# Side-chain swaps in a minibinder against a Dietzia cupin

The target was a cupin type-2 domain-containing protein from Dietzia.

Target sequence, possibly one domain of the protein: MTFREITIEPGAGTGEHCHYGQLIAVVEQGELTHYADIHPGGVHVYSAGESIIEGAGYPHEGRNEGDEDVVLMVTYVIPEGKPLAETDLANCDH

Starting binder sequence: QSFNEEARKFMKEIFKVVRQLNKYRKGGDPKKARKYAESQHEKFKKLFKDNPEVLELVDEYFDRITYMLSNGIPFKYETVKNKAFV

In silico complex, binder last:
């Protein structure tokens, strides 16, 4: 179990990836633009005060397309021995 | 009460719990850490009594916390910039 405080500067992003377990994130500041096929239209913008639950397997990408820092609080519940993120998309759901 | 509002409240409270548990571990007081975790588990059950989805998270998180305390496993708490996966 991992706990992170994350800052994403304007114009930065995570790159496309998936997870082997569940994440819960809360946007404390800024707006996170979240790209994933599970969203209607392929994108959802999470504003300050909103929460995000990411299930295992699906590819997604988070970006800061705004002009202030994005600040997140995130919990990672990932199987032991697995990385917090998988960047080899062949190992993600499609 | 929306799930977003309840999840945000859960996240704010669980981060406080983990910070306090780390203080008890640094102070070398595992009995205080265990008692605090048990007390906080009951507090969270009351806070989220009307939300079964959040109650499942409460039980899952505090079961993991109890396991980590019993086995001397540190709570990983990190501050990360730009290269964080969400």

Every structure and outcome described here was computed, and none was measured.

Round 1. V86G was expected to reduce affinity sharply. The binder's terminal Val86 had rested against target Leu72, with its backbone hydrogen-bonded to target His17 and His60. Glycine only grazed this site, and binder Ala84 and Phe85 lost contacts too, suggesting that the valine helped hold the whole tail in place. The starting design remained the baseline.

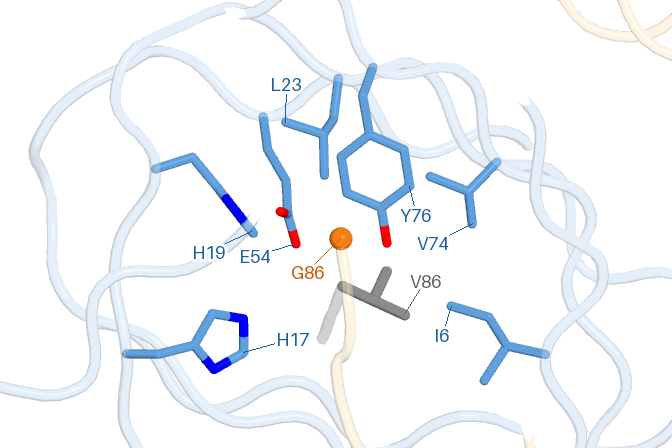
V86G, with the old residue in gray, the new one in orange, and target residues including His17, His19 and Tyr76 in blue. The close-ups each come from a single predicted structure, whose polar contacts are dashed; the text follows the consensus of the predictions, so the two can differ.

Round 2. N4H ranked about level with the baseline and was not adopted. Asn4, in the binder's first helix, had hydrogen-bonded to both the backbone and the side chain of target Ser51. Histidine, which can also donate and accept hydrogen bonds, reproduced both, which probably explained the tie.

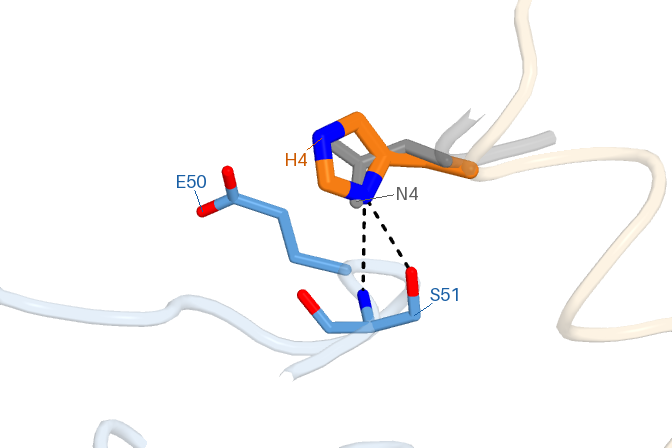
N4H beside target Glu50 and Ser51.

Round 3. A7L+R8T+N82D was expected to enhance affinity, and all three swaps entered the baseline. Where binder Ala7 had scarcely reached the target, leucine lay against target Ile24, Ser51 and Ile53. Binder Thr8 kept arginine's contact with target Val26 and hydrogen-bonded to the backbone of target Gly49. In the binder's tail, Asp82 retained the backbone pairing with target Thr7 but placed a negative charge near target Glu9. Filling the hydrophobic patch was a plausible source of the gain, although no swap was isolated.

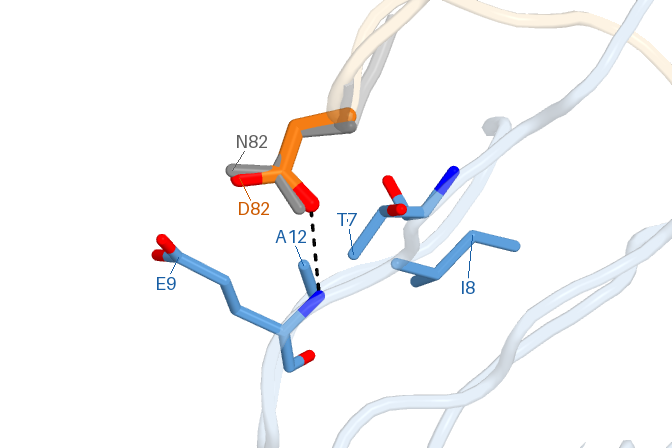
N82D with target Thr7, Ile8, Glu9 and Ala12.

Round 4. The predicted effect of L7A+E78Q was strongly negative. Returning binder position 7 to alanine gave up the contacts with target Ile24 and Ile53. On the binder's strand, Gln78 preserved the backbone pairing with target Phe3 and Glu5, but a neutral hydrogen bond replaced the salt bridge to target Arg4. Either loss could have contributed.

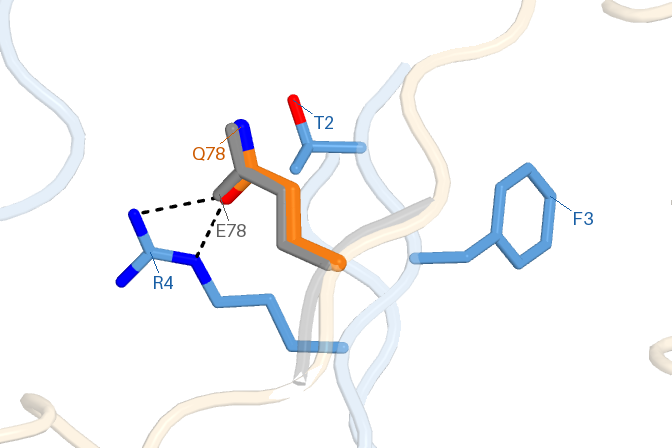
E78Q alongside target Thr2, Phe3 and Arg4.

Round 5. L7M+E78D+D82E ranked lower than the baseline. Binder Met7 touched target Ile24 and Ser51 but missed Ile53, while the shorter Asp78 still formed a salt bridge with target Arg4. Binder Glu82 lost the hydrogen bonds to the backbone of target Thr7 and Glu9. Each swap conserved chemical character, so the setback probably reflected side-chain length and shape.

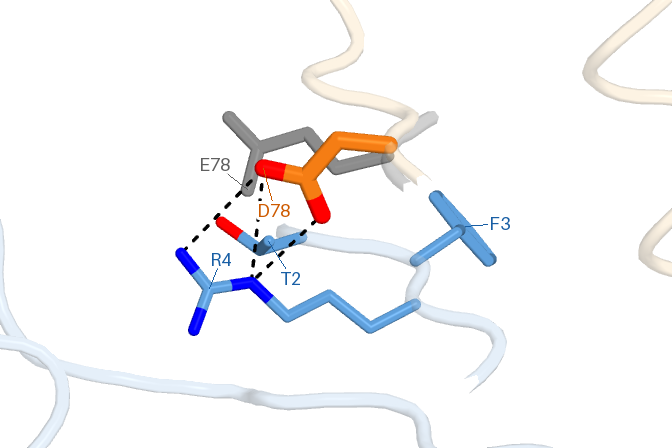
E78D next to target Thr2, Phe3 and Arg4.

Round 6. With Y61F, the design was expected to be a much weaker binder. Tyr61, in the binder's third helix, had lain against target Met1, Thr75 and Val77 and hydrogen-bonded to Thr75. Without the hydroxyl, that bond and the Val77 contact disappeared, and the ring met target Phe3 and Ile24 instead. The new hydrophobic contacts apparently could not replace a well-placed polar group.

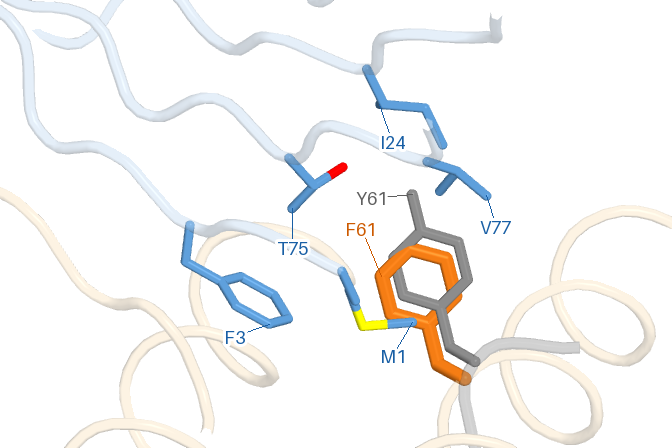
Y61F among target Met1, Phe3, Ile24, Thr75 and Val77.

Round 7. V80D was expected to reduce affinity. Val80, on the binder's strand, had leaned on target Arg4 and paired with the backbone of target Glu5 and Thr7. Aspartate formed no salt bridge with that arginine, and backbone pairing was lost at binder positions 80 and 82. Valine favors strand geometry far more than aspartate does, which may explain the loosening.

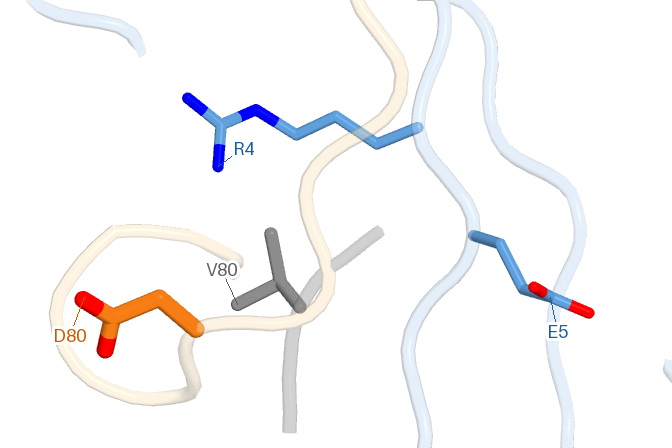
V80D near target Arg4 and Glu5.

Round 8. L7F ranked far lower. The ring kept leucine's contacts with target Ile24 and Ser51 but lost Ile53. Along the same helix, binder Phe3 also left target Ile53, binder Asn4 lost its bond to the target Ser51 backbone, and binder Met11 left target Thr75. Despite a little new packing elsewhere, phenylalanine seemed too bulky for the helix to sit as before.

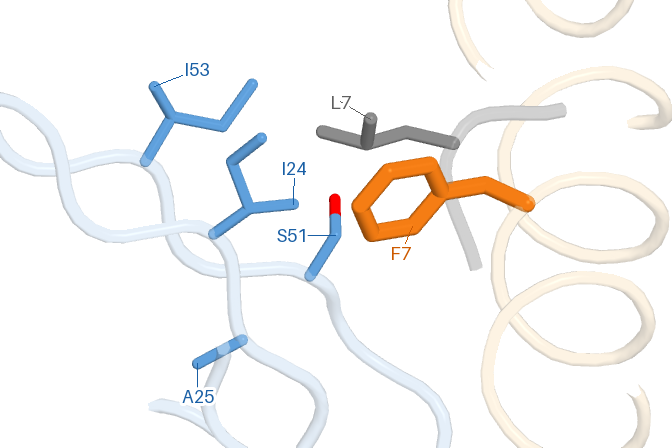
L7F with target Ile24, Ala25, Ser51 and Ile53.

Round 9. For N4V+K76A+A84G, the predicted effect was negative. Binder Val4 could not make asparagine's hydrogen bond to target Ser51, and the bond from binder Thr8 to target Gly49 vanished as well. Binder Ala76 maintained lysine's contacts with target Thr2 and Phe3, whereas binder Gly84 gave up packing against target Ile6. The lost hydrogen bonds were a reasonable suspect, though the swaps' effects could not be separated.

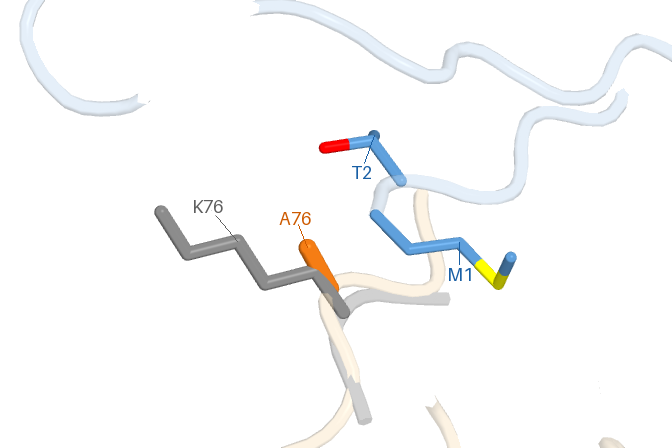
K76A beside target Met1 and Thr2.

Round 10. T8V+V18N+E60R was expected to reduce affinity greatly. Binder Val8 still touched target Val26 but lacked the hydroxyl for bonding to target Gly49. Binder Asn18 set a polar amide against the ring of target Phe3. In the binder's third helix, Arg60 gained a hydrogen bond to target Gln22, while Arg64 parted from target Val77. The new bond evidently did not offset the other changes.

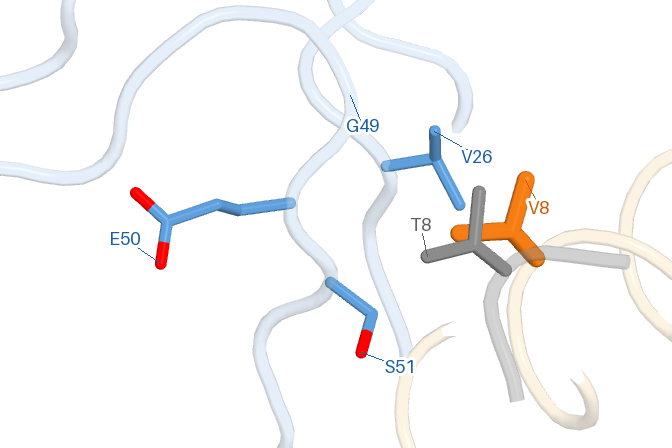
T8V with target Val26, Gly49, Glu50 and Ser51.

Round 11. The design carrying E78Y+D82F ranked much lower. Binder Tyr78 kept its backbone pairing but forfeited the salt bridge to target Arg4. Binder Phe82 spread over target Ile6, Ile8, Gly13 and Thr14, while binder Ala84 lost target Ile6 and binder Phe85 lost target Thr14 and His17. The new ring may have gained its contacts by displacing the rest of the tail.

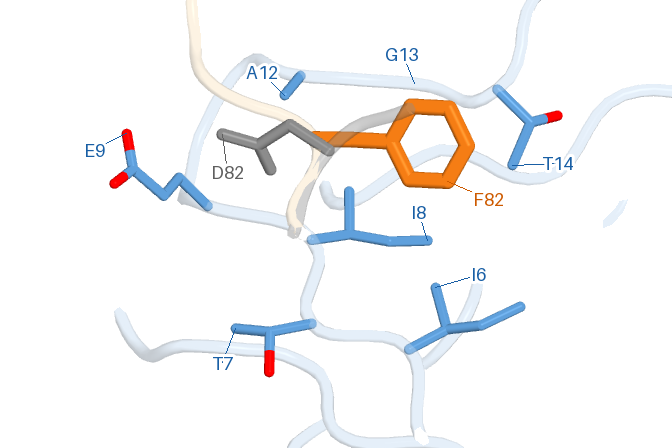
D82F amid target Ile6, Ile8, Glu9, Gly13 and Thr14.

Round 12. L7E+Y61I+E78I had a strongly negative predicted effect. Binder Glu7, a charge facing a largely hydrophobic patch, found no stable partner. Binder Ile61 lost the hydrogen bond to target Thr75, and binder Ile78 lost both its backbone pairing and the salt bridge to target Arg4. New contacts at the binder's amino terminus suggested a shifted pose after three regions were disturbed at once.

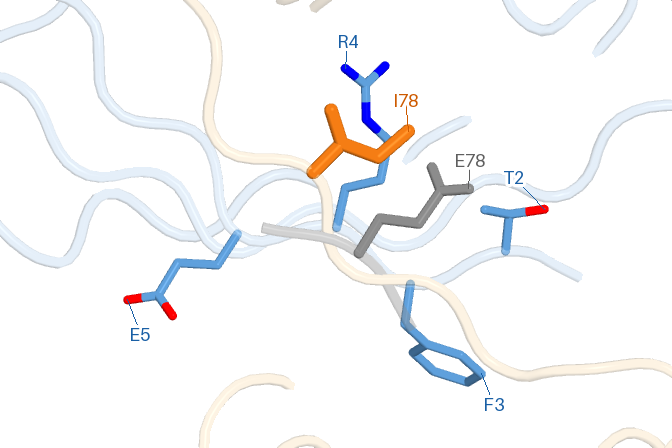
E78I alongside target Thr2, Phe3, Arg4 and Glu5.

Round 13. F3W+K76I+V80I was expected to give a weaker binder. Binder Trp3 touched target Ile53 as phenylalanine had, and both isoleucines preserved the packing and backbone bonds of the binder's strand. The contacts offered no explanation for the decline.

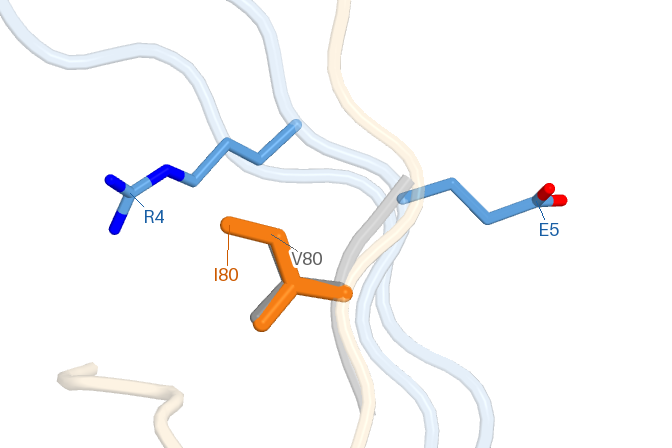
V80I next to target Arg4 and Glu5.

Round 14. L7F+E60D+R64A ranked far below the baseline. This time binder Phe7 reached target Ile53, yet its helix neighbors lost the same contacts as in round 8, again suggesting crowding. Binder Asp60 had no lasting target contact, and trimming binder Arg64 to alanine kept target Met1 but released target Val77. Since L7F alone had been very costly, little could be concluded about the other two swaps.

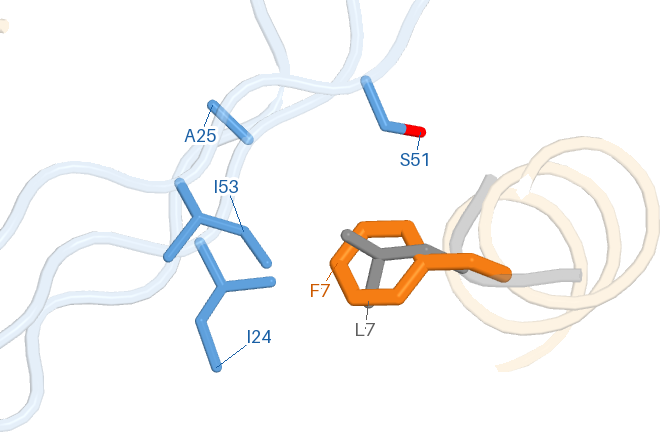
L7F near target Ile24, Ala25, Ser51 and Ile53.

Round 15. F15Y was expected to reduce affinity substantially. Phe15, in the binder's first helix, had nestled among target Phe3, Met73, Val74 and Thr75. Tyrosine added hydrogen bonds to the backbone of target Arg4 and Val74 but lost contact with Thr75, and binder Tyr61 lost its hydrogen bond to that same threonine. Accommodating the hydroxyl apparently disrupted the interaction implicated in round 6.

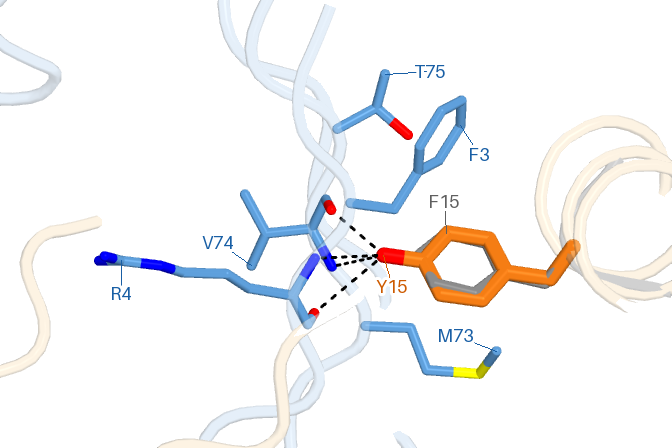
F15Y among target Phe3, Arg4, Met73, Val74 and Thr75.

Round 16. The predicted effect of K12R was positive, and the swap joined the baseline. Lys12, in the binder's first helix, had only brushed target Glu28, whereas arginine lay against it and formed a salt bridge. Its longer reach and broad charged group probably suited that distance. Binder Phe15 also gained contact with target Arg4.

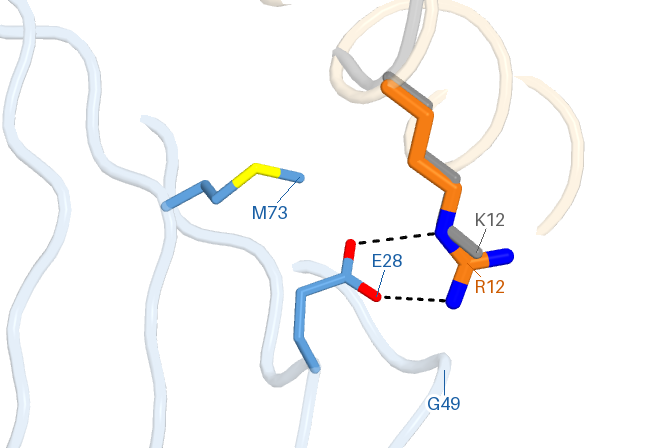
K12R with target Glu28, Gly49 and Met73.

Round 17. N4D+F85Y ranked lower than the updated baseline. Binder Asp4 lost the hydrogen bond to the target Ser51 backbone. This fitted a need for a side-chain donor, which asparagine and histidine have and valine and aspartate lack. Binder Tyr85 kept phenylalanine's contacts and added target Thr14, making position 4 the likelier, though unproven, cause.

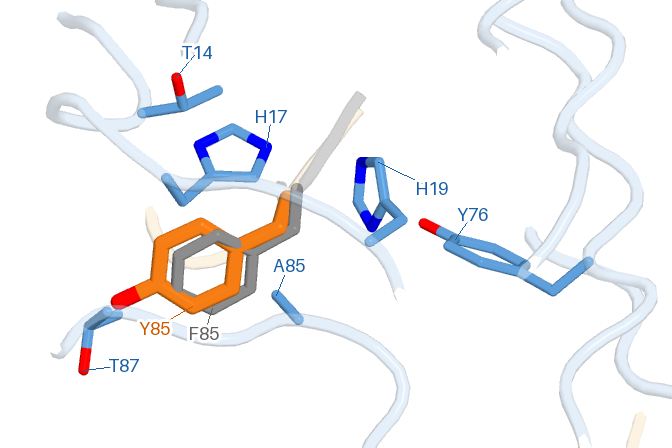
F85Y amid target Thr14, His17, Tyr76, Ala85 and Thr87.

Round 18. V18A+A84G was expected to give a stronger binder and became the baseline. The smaller binder Ala18 still touched target Phe3, and binder Ile14 now reached that ring too, perhaps because the helix could settle closer. Binder Gly84 gave up packing against target Ile6, as it had in round 9. Having appeared in both a gain and a loss, the glycine could not be judged on its own.

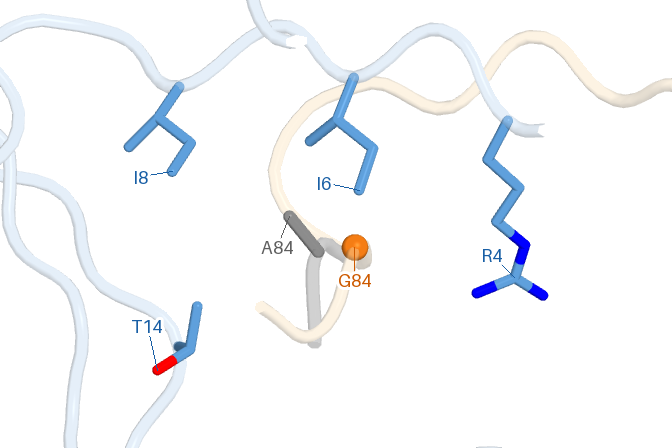
A84G beside target Arg4, Ile6, Ile8 and Thr14.

The best design overall carried A7L+R8T+K12R+V18A+N82D+A84G. It ranked far higher than the start, and its interface was predicted with confidence.

Final binder sequence: QSFNEELTKFMREIFKVARQLNKYRKGGDPKKARKYAESQHEKFKKLFKDNPEVLELVDEYFDRITYMLSNGIPFKYETVKDKGFV

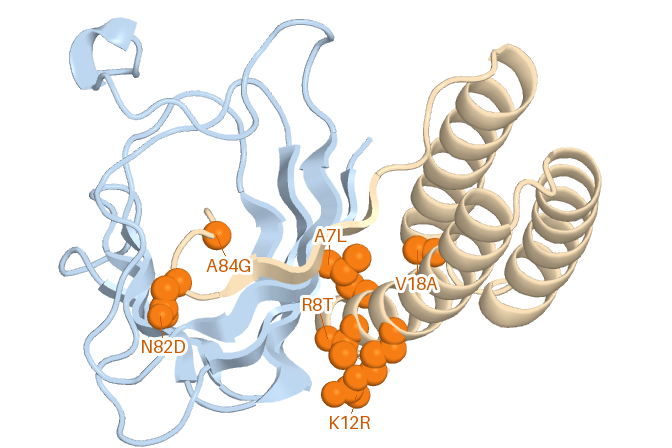
The final complex, with the target in pale blue, the binder in pale orange, and side chains that differ from the start as orange spheres.

Taken together, the predictions favored a binder that covered the target's hydrophobic sheet with closely fitting helix side chains. These included Leu7 against target Ile24 and Ile53, Met11 against target Ile24 and Val26, and Phe15 against target Phe3 and Val74, although Met11 was never varied. Around them, the favored polar groups were a donor at binder position 4 for target Ser51, threonine at 8 for target Gly49, arginine at 12 for target Glu28, and tyrosine at 61 for target Thr75.

The predictions also favored an intact binder strand paired with target residues 3 to 7, with Glu78 and Val80 facing target Arg4. Beyond it, binder Phe85 and Val86 held the tail near target His17. Single swaps supported the preferences at binder positions 7, 12, 15, 61, 80 and 86, while the others rested mainly on combinations and were less certain.

The predictions disfavored an aromatic ring at binder position 7, an added hydroxyl at 15, a missing hydroxyl at 61, aspartate at 80 and glycine at 86. Designs that gained contacts while dislodging established ones generally ranked lower, so a new interaction was most promising when its neighbors kept theirs.